# Substitutions in a minibinder against a folate-pathway pyrophosphokinase

The target is 2-amino-4-hydroxy-6-hydroxymethyldihydropteridine pyrophosphokinase from Rikenellaceae.

Target sequence: MPSVILLLGSNDTSAEAILRSAIAIIGHSVGAVVRTSAEYSSAPYGFTSEHAFVNRAVEITTEHDAYEVLRRINLIEALLGRDREEERGIREARGERYASRPIDIDIVYYGDESYDDDRLTIPYHYLDEREYALRPVAEIAAERRHPALRHTPIEMLNRLITNKD

Starting binder: MKRRDRSRFRYSREEIEQIIQRAVSSLKKRKKRLSYDELKEILEFFMDFAKKMGGPNEEYIEFLEEIIKEFQ

Backbone model:
């Protein structure tokens, strides 16, 4: 059974409760939860928000293929209030790349596989440039080597921090 | 030990009820924006969780079924 790393995020006022709800549903409906990271707060990336963005990483084992995992996490997002049409309207009105969202769930790793098509980008796109993703992922999967970049999350995080200046 | 019960052992019955109520509230706010087929898929996915994790109380199931009927 492949080991899958998911990245969860929310900037809702109830982010902690929303992320805990997502993890419960993931554990029942997507795969067995092996471990979860702490919560990591960061400034919103690419949009204006009154609330910090909170991320958690989750490791599961699953019998589902990557596309079925994607389908299920999209259903969890929709269930917990993700509204892509509303988000698009906000982005357009503000001229921003991204909008506030109550829940965001992405696949960071699916075993050692890589996907780059219209539906899936695995490993998580631009992972080596995303401190908000690397911190929680490094906590639970520190030694898990990126199948394309060949670096671990710890190595990528260290390079990112060192290169900020 | 029963494998099904391990997920419930990580969450109290009260926590599971709160998760269910949060999801129901979210769907109520958004149902007019969703097509019938989208809502049906979301509810069927969620009802599997609610039935297996929510315990013996059928009030959640009846409530979810009423929501589905509103779109028929």
């Amino acid at each position: 059974m492949p080991s899958v790393i998911l990245l969860l995020g929310s900037n809702d006022t109830s982010a902690e409760a929303i992320l805990r709800s997502a993890i419960a549903i993931i554990g029942h409906s997507v795969g067995a939860v092996v471990r979860t990271s702490a919560e990591y707060s960061s400034a919103p990336y690419g949009f204006t928000s009154e609330h910090a963005f909170v991320n958690r990483a989750v490791e599961i084992t699953t019998e589902h293929d990557a596309y079925e995992v994607l389908r299920r996490i999209n259903l969890i997002e929709a269930l917990l209030g993700r509204d892509r049409e509303e988000e698009r309207g906000i982005r357009e009105a503000r001229g921003e790349r991204y909008a506030s969202r109550p829940i965001d769930i992405d696949i960071v790793y699916y075993g050692d596989e890589s996907y780059d098509d219209d539906r899936l980008t695995i490993p998580y796109h631009y992972l080596d440039e995303r401190e908000y993703a690397l911190r929680p992922v490094a906590e639970i999967a520190a030694e898990r080597r990126h199948p394309a970049l060949r670096h671990t999350p710890i190595e990528m995080l260290n390079r990112l921090i060192t290169n900020k200046d | 030990m029963k494998r099904r019960d391990r997920s419930r052992f990580r969450y109290s019955r009260e926590e599971i009820e709160q998760i269910i109520q949060r999801a129901v509230s979210s769907l109520k706010k958004r149902k007019k924006r969703l097509s019938y087929d989208e809502l049906k898929e979301i509810l069927e996915f969620f009802m599997d969780f609610a039935k297996k994790m929510g315990g013996p109380n059928e009030e959640y199931i009846e409530f979810l079924e009423e929501i589905i009927k509103e779109f028929q």

Every structure and binding effect described here is predicted by computation, not measured.

## 1. R22Y and F49L

Together, R22Y and F49L are predicted to make the binder far less potent at binding the target. In the starting design, Arg22 in the binder's first helix rests against target Ile18, while Phe49 in its second helix covers target Ala24, Ile25 and His28. The mutant has no reliable pose. Leucine may cover that patch too thinly, but either substitution could be responsible.

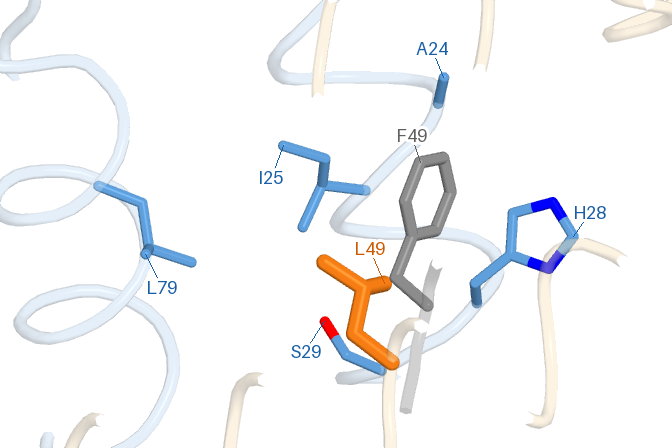
F49L near target Ala24, Ile25 and His28, with the old side chain gray, the new one orange and target residues blue. In every panel, a dashed line is a polar contact in that particular model; the text follows the consensus of the predictions, so the two can differ.

## 2. L27A and F46Y

L27A with F46Y seems to diminish predicted affinity sharply. Binder Leu27 and Phe46 reach target Leu79 from different helices. Alanine removes hydrophobic bulk and tyrosine adds a polar hydroxyl, so either might spoil this nonpolar cluster. No dependable pose emerges to distinguish them.

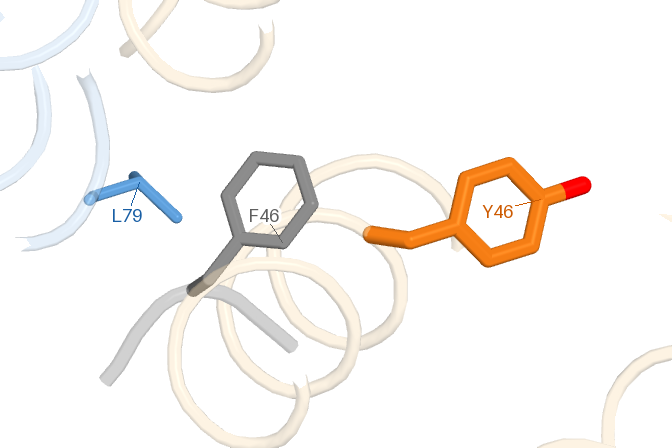
F46Y beside target Leu79, overlaid on the earlier pose.

## 3. A23S

With A23S, modelled binding holds steady. Alanine at this first-helix position touches target Leu79, and so does serine, probably because it is almost as small. The starting sequence remains the best design so far.

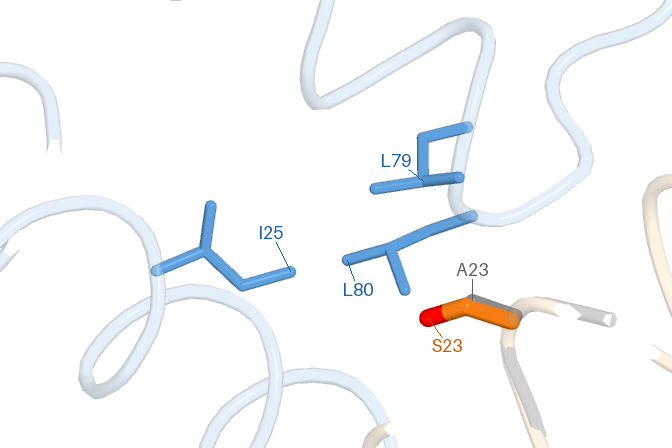
A23S near target Ile25, Leu79 and Leu80.

## 4. E41M and F46N

Given E41M and F46N, predicted binding drops steeply. In the binder's second helix, Glu41 forms a salt bridge with target Arg71 and leans on Leu75, while Phe46 meets target Leu79. Methionine cannot pair with a charge, and asparagine is a poor partner for leucine. Both losses could matter, and the mutant cannot be placed with confidence.

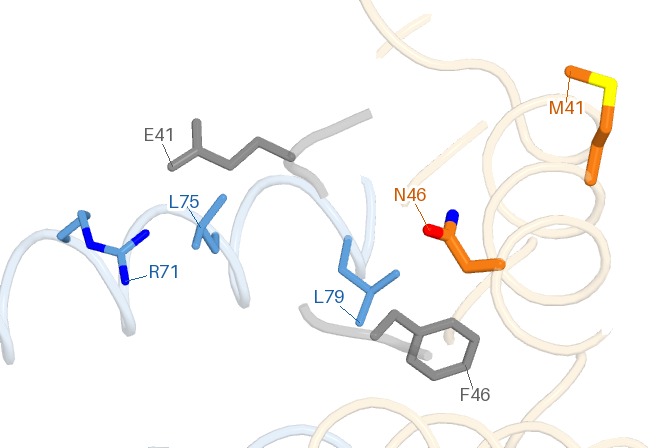
E41M and F46N near target Arg71, Leu75 and Leu79, overlaid on the earlier pose.

## 5. E15W and R30W

For E15W plus R30W, the predicted change in binding is a large decrease. Both sit in the binder's first helix. Glu15 gives up its salt bridge to target Arg20, and Trp15 instead lies against target Ser21 and Ala24, hydrogen bonding to the serine. Arg30 donates a hydrogen bond to the backbone of target Ala78 and touches Gly81, whereas Trp30 only rests on Ala78.

The binder shifts, gaining a salt bridge from its Lys29 to target Asp83 but losing contacts with target Ile25, Leu79 and Gly81. The bulky rings may be displacing the helix.

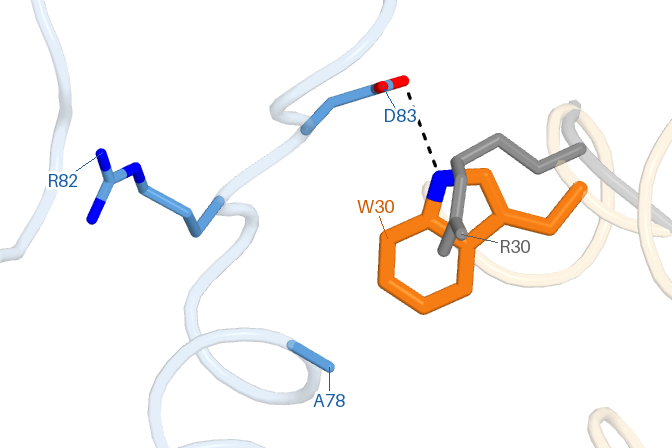
R30W near target Ala78, Arg82 and Asp83, with the old binder overlaid on the new pose.

## 6. I42A

After I42A, modelled binding moves downward relative to the best design so far. Ile42, in the binder's second helix, spans target Ala78 and Leu79, but alanine reaches only Leu79. Binder Ala23 and Ser26 also lose contacts with that leucine, and binder Tyr11 leaves target Arg20. The branched side chain seems to help seat the wider interface.

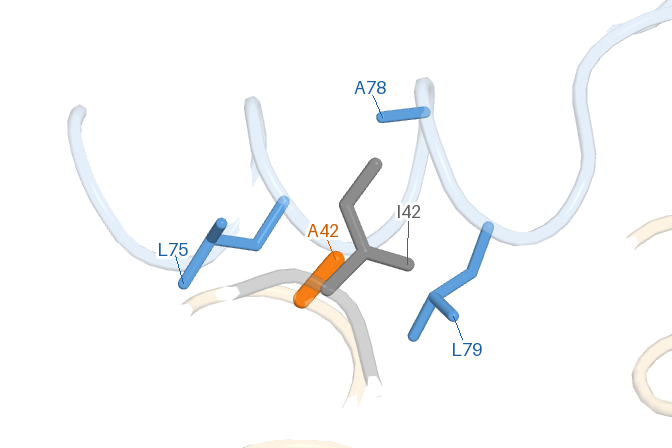
I42A near target Leu75, Ala78 and Leu79.

## 7. K2N

K2N renders the binder neither more nor less potent in the prediction. Position 2 lies in the binder's N-terminal loop, where neither lysine nor asparagine makes lasting contact with the target. The substitution is not kept.

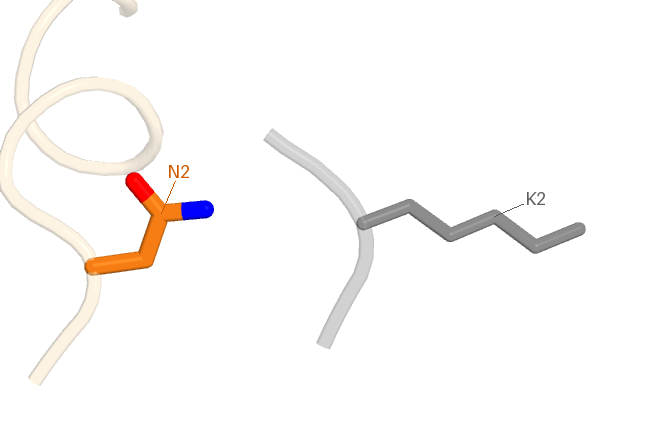
K2N, with the old binder overlaid on the new pose and no target residue close enough to draw.

## 8. A23W and F45L

A23W with F45L appears to weaken computed affinity greatly. Binder Ala23 sits against target Leu79, and Phe45, in the binder's second helix, fits among target Ile25, Ser29, Arg72, Leu75 and Ile76. Tryptophan may crowd the first site and leucine may underfill the second, but with no credible pose these remain guesses.

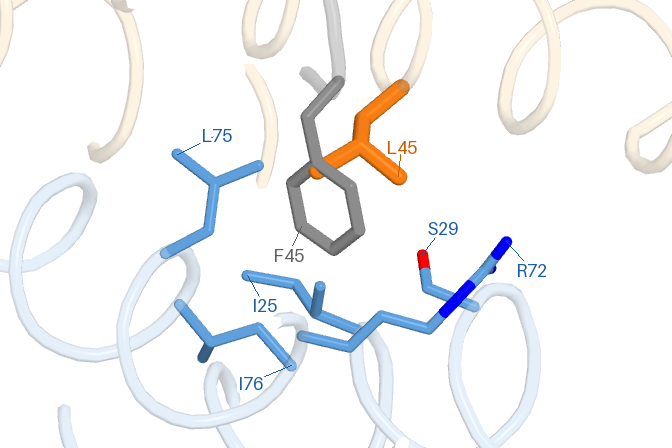
F45L among target Ile25, Ser29, Arg72, Leu75 and Ile76.

## 9. K52A

With K52A, binding stays about the same in the model. Lys52, in the binder's second helix, lies against target His28, which alanine only grazes. That contact apparently contributes little. The best design so far is unchanged.

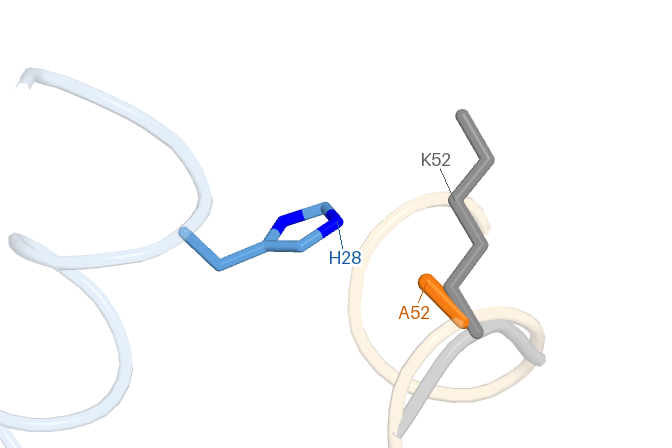
K52A beside target His28.

## 10. D48H and K52L

Given D48H and K52L, predicted binding falls a long way. Both binder positions face target His28, with Asp48 hydrogen bonding to it. Since Lys52 can be shortened harmlessly, suspicion falls on replacing the aspartate. However, branched leucine may be disruptive where alanine is not, and the mutant offers no trustworthy pose to inspect.

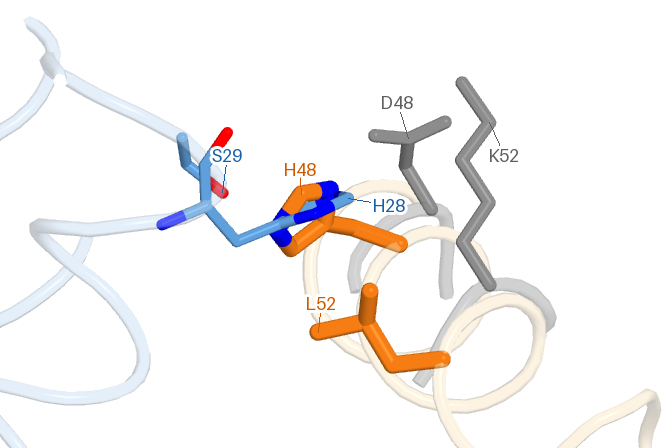
D48H and K52L near target His28 and Ser29, overlaid on the earlier pose.

## 11. F45D

For F45D, the computed effect on binding is a large decrease, and no convincing pose remains. This substitution isolates binder Phe45. Its ring occupies a largely nonpolar hollow lined by target Ile25, Leu75 and Ile76. Aspartate would leave much of that space empty and bring in a charge that is costly to strip of water.

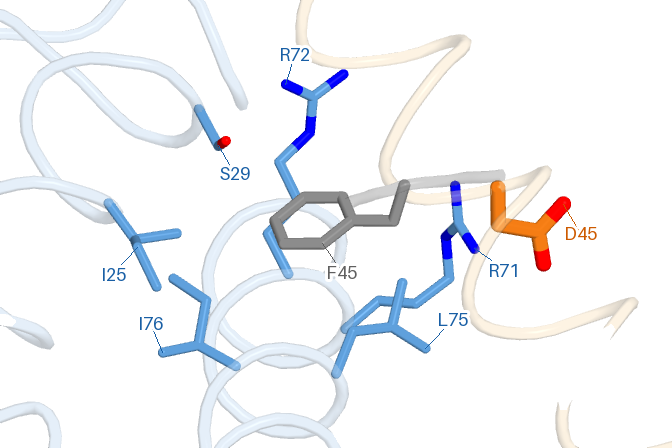
F45D among target Ile25, Ser29, Arg72, Leu75 and Ile76.

## 12. E15W

After E15W alone, predicted binding moves down. Binder Trp15 rests on target Ser21 and Ala24 in place of the salt bridge to Arg20. The pose shifts, binder Tyr11 leaves target Arg20, and binder Ser26 loses its hydrogen bonds to the backbone of target Leu79 and Gly81. The decline is smaller than in mutant 5, suggesting that R30W adds harm there.

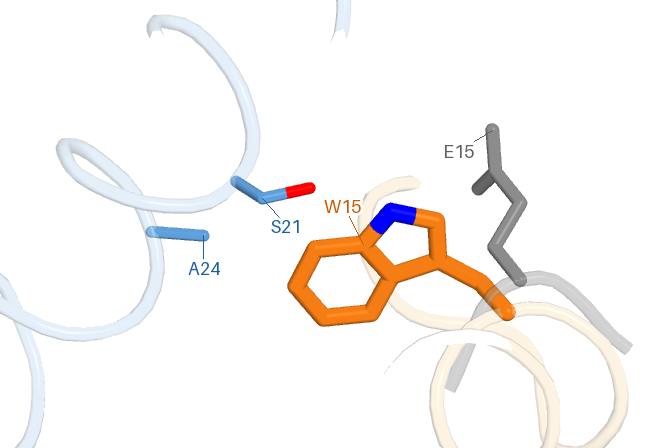
E15W near target Ser21 and Ala24, with the old binder overlaid on the new pose.

## 13. A23S and R30M

A23S and R30M together render the binder more potent, as modelled. Binder Ser23 keeps its contact with target Leu79. Met30 trades arginine's backbone hydrogen bond and Gly81 contact for packing against target Ala78. Nearby, binder Arg22 reaches target Leu80, binder Ile42 moves from target Ala78 to Leu75, and binder Phe45 adds target Leu79, although binder Phe49 leaves target Ala24.

A23S alone is neutral, so R30M is the likelier cause, though the two may cooperate. Flexible, nonpolar methionine may settle at this helix end more easily than rigid tryptophan. Both substitutions carry forward in the new best design so far.

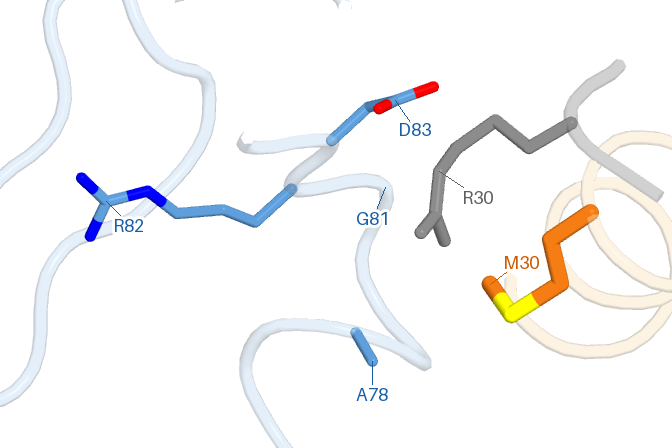
R30M near target Ala78, Gly81, Arg82 and Asp83.

## 14. Y11W and F45K

Y11W with F45K seems to reduce predicted affinity severely, leaving the pose unresolved. Tyr11, in a binder loop, now lies on target Arg20 and Ala24 and hydrogen bonds to their backbone. Tryptophan lacks its hydroxyl, while Lys45 would put a charge in the hydrophobic hollow, close to target Arg72. The latter echoes F45D, but neither substitution is isolated here.

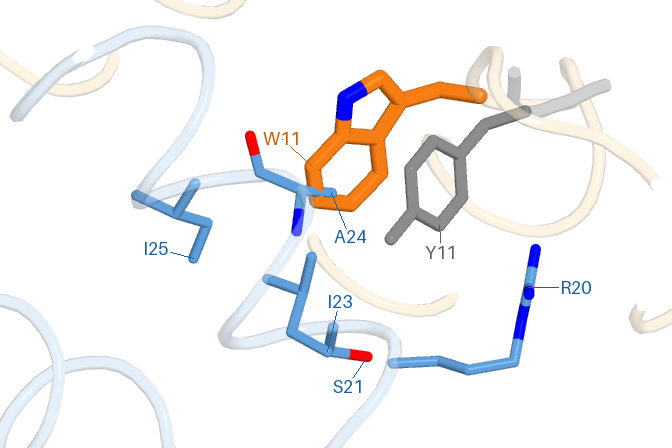
Y11W near target Arg20, Ser21 and Ala24, overlaid on the earlier pose.

## 15. F45D and F49L

With F45D and F49L, modelled binding drops sharply and no reliable pose is found. The binder loses the ring in the hollow and its neighbor against target Ile25 and His28. F45D alone is similarly damaging in the starting design, so this mutant says little about leucine at position 49.

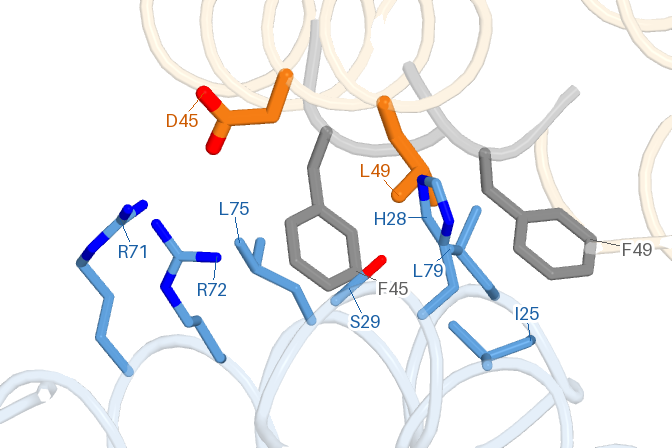
F45D and F49L near target Ile25, His28, Leu75 and Leu79, overlaid on the earlier pose.

## 16. I42A

Given I42A in the updated binder, predicted binding falls. Binder Ile42 now bears on target Leu75 and Leu79, which alanine scarcely reaches. Binder Phe49 gains target Leu79 and binder Lys52 bonds to the backbone of target His28, but binder Asp48 and Phe49 lose their contacts with that histidine. As in mutant 6, removing this hydrophobic bulk appears to unsettle other parts of the interface.

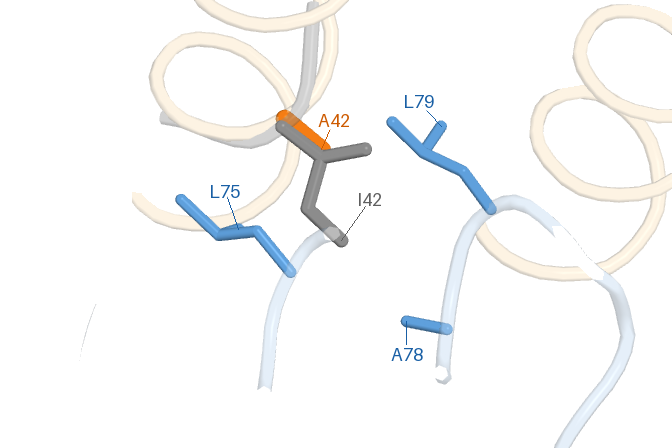
I42A near target Leu75, Ala78 and Leu79.

## 17. S26N

For S26N, the predicted change in binding is an increase. Ser26, in the binder's first helix, touches target Leu79 and hydrogen bonds to the backbone of both Leu79 and Gly81. Asparagine keeps the Leu79 interactions and lies against Gly81 instead of bonding to it. Its longer amide may fit better where this target helix ends and backbone groups are exposed.

Binder Phe49 gains target Leu79, but binder Tyr11, Arg22 and Phe45 lose interactions with target Arg20, Leu80 and Ile25, respectively, so contacts alone do not explain the gain. S26N joins the best design so far.

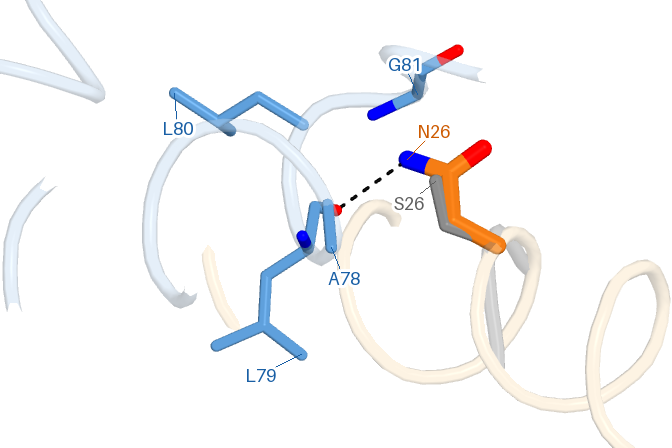
S26N near target Ala78, Leu79, Leu80 and Gly81.

## 18. F45Y and K52L

After F45Y and K52L, computed binding moves far below the best design so far, and the pose becomes uncertain. Binder Tyr45 could push a hydroxyl into the hollow beside target Leu75 and Ile76, while Leu52 replaces the lysine against target His28. K52L is also present in mutant 10, so tyrosine cannot take sole blame.

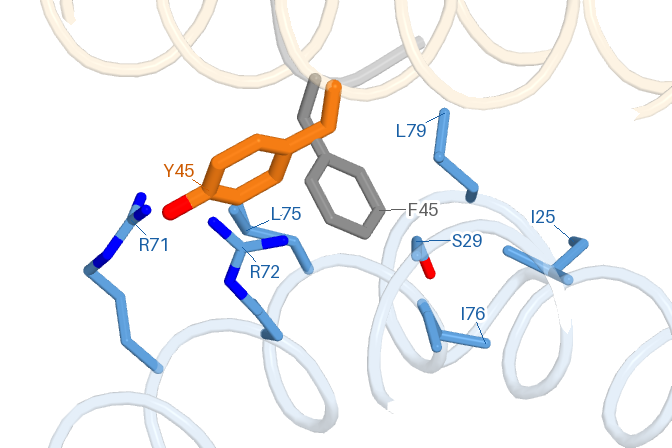
F45Y near target Ser29, Arg72, Leu75 and Ile76, overlaid on the earlier pose.

## What this target wants from a binder

The best design overall is mutant 17, carrying A23S, S26N and R30M. It has a confidently modelled interface and is predicted to bind far better than the start.

Final binder: MKRRDRSRFRYSREEIEQIIQRSVSNLKKMKKRLSYDELKEILEFFMDFAKKMGGPNEEYIEFLEEIIKEFQ

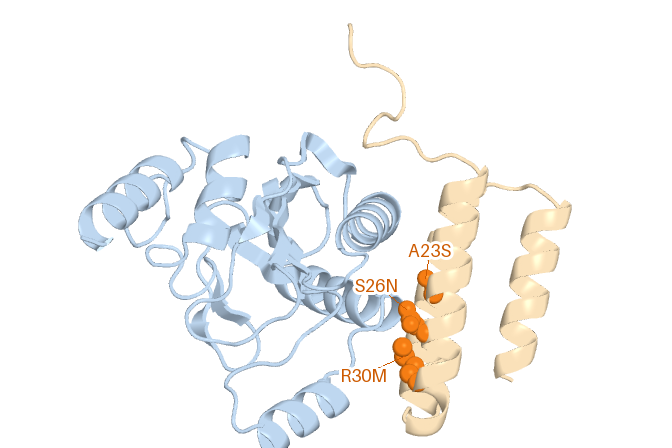
The final complex, with the target pale blue, the binder pale orange and the substituted side chains as orange spheres.

The predictions favor a hydrophobic core built around target Leu75, Ile76 and Leu79. Binder Phe45 and Ile42 have the clearest support, since aspartate at 45 or alanine at 42 is harmful alone. Binder Leu27, Phe46 and Phe49 complete the cover over target Leu79, with Phe49 also reaching Ile25. They are sensible to retain, though they are only ever changed alongside another position.

Around target Ala78 to Gly81, the predictions favor a binder with small alanine or serine at 23, asparagine at 26 to bond with the backbone, and flexible methionine at 30. At the rim, the final model pairs binder Glu15, Glu41 and Arg33 with target Arg20, Arg71 and Asp83, respectively, and lays binder Tyr11 over target Arg20 and Ala24. Binder position 2 tolerates asparagine, and 52 tolerates alanine.

The predictions argue against charge at binder position 45, trimming Ile42, and tryptophan at 15 and probably 30. The other substitutions seen only in unfavorable pairs deserve caution, but their individual effects remain unknown.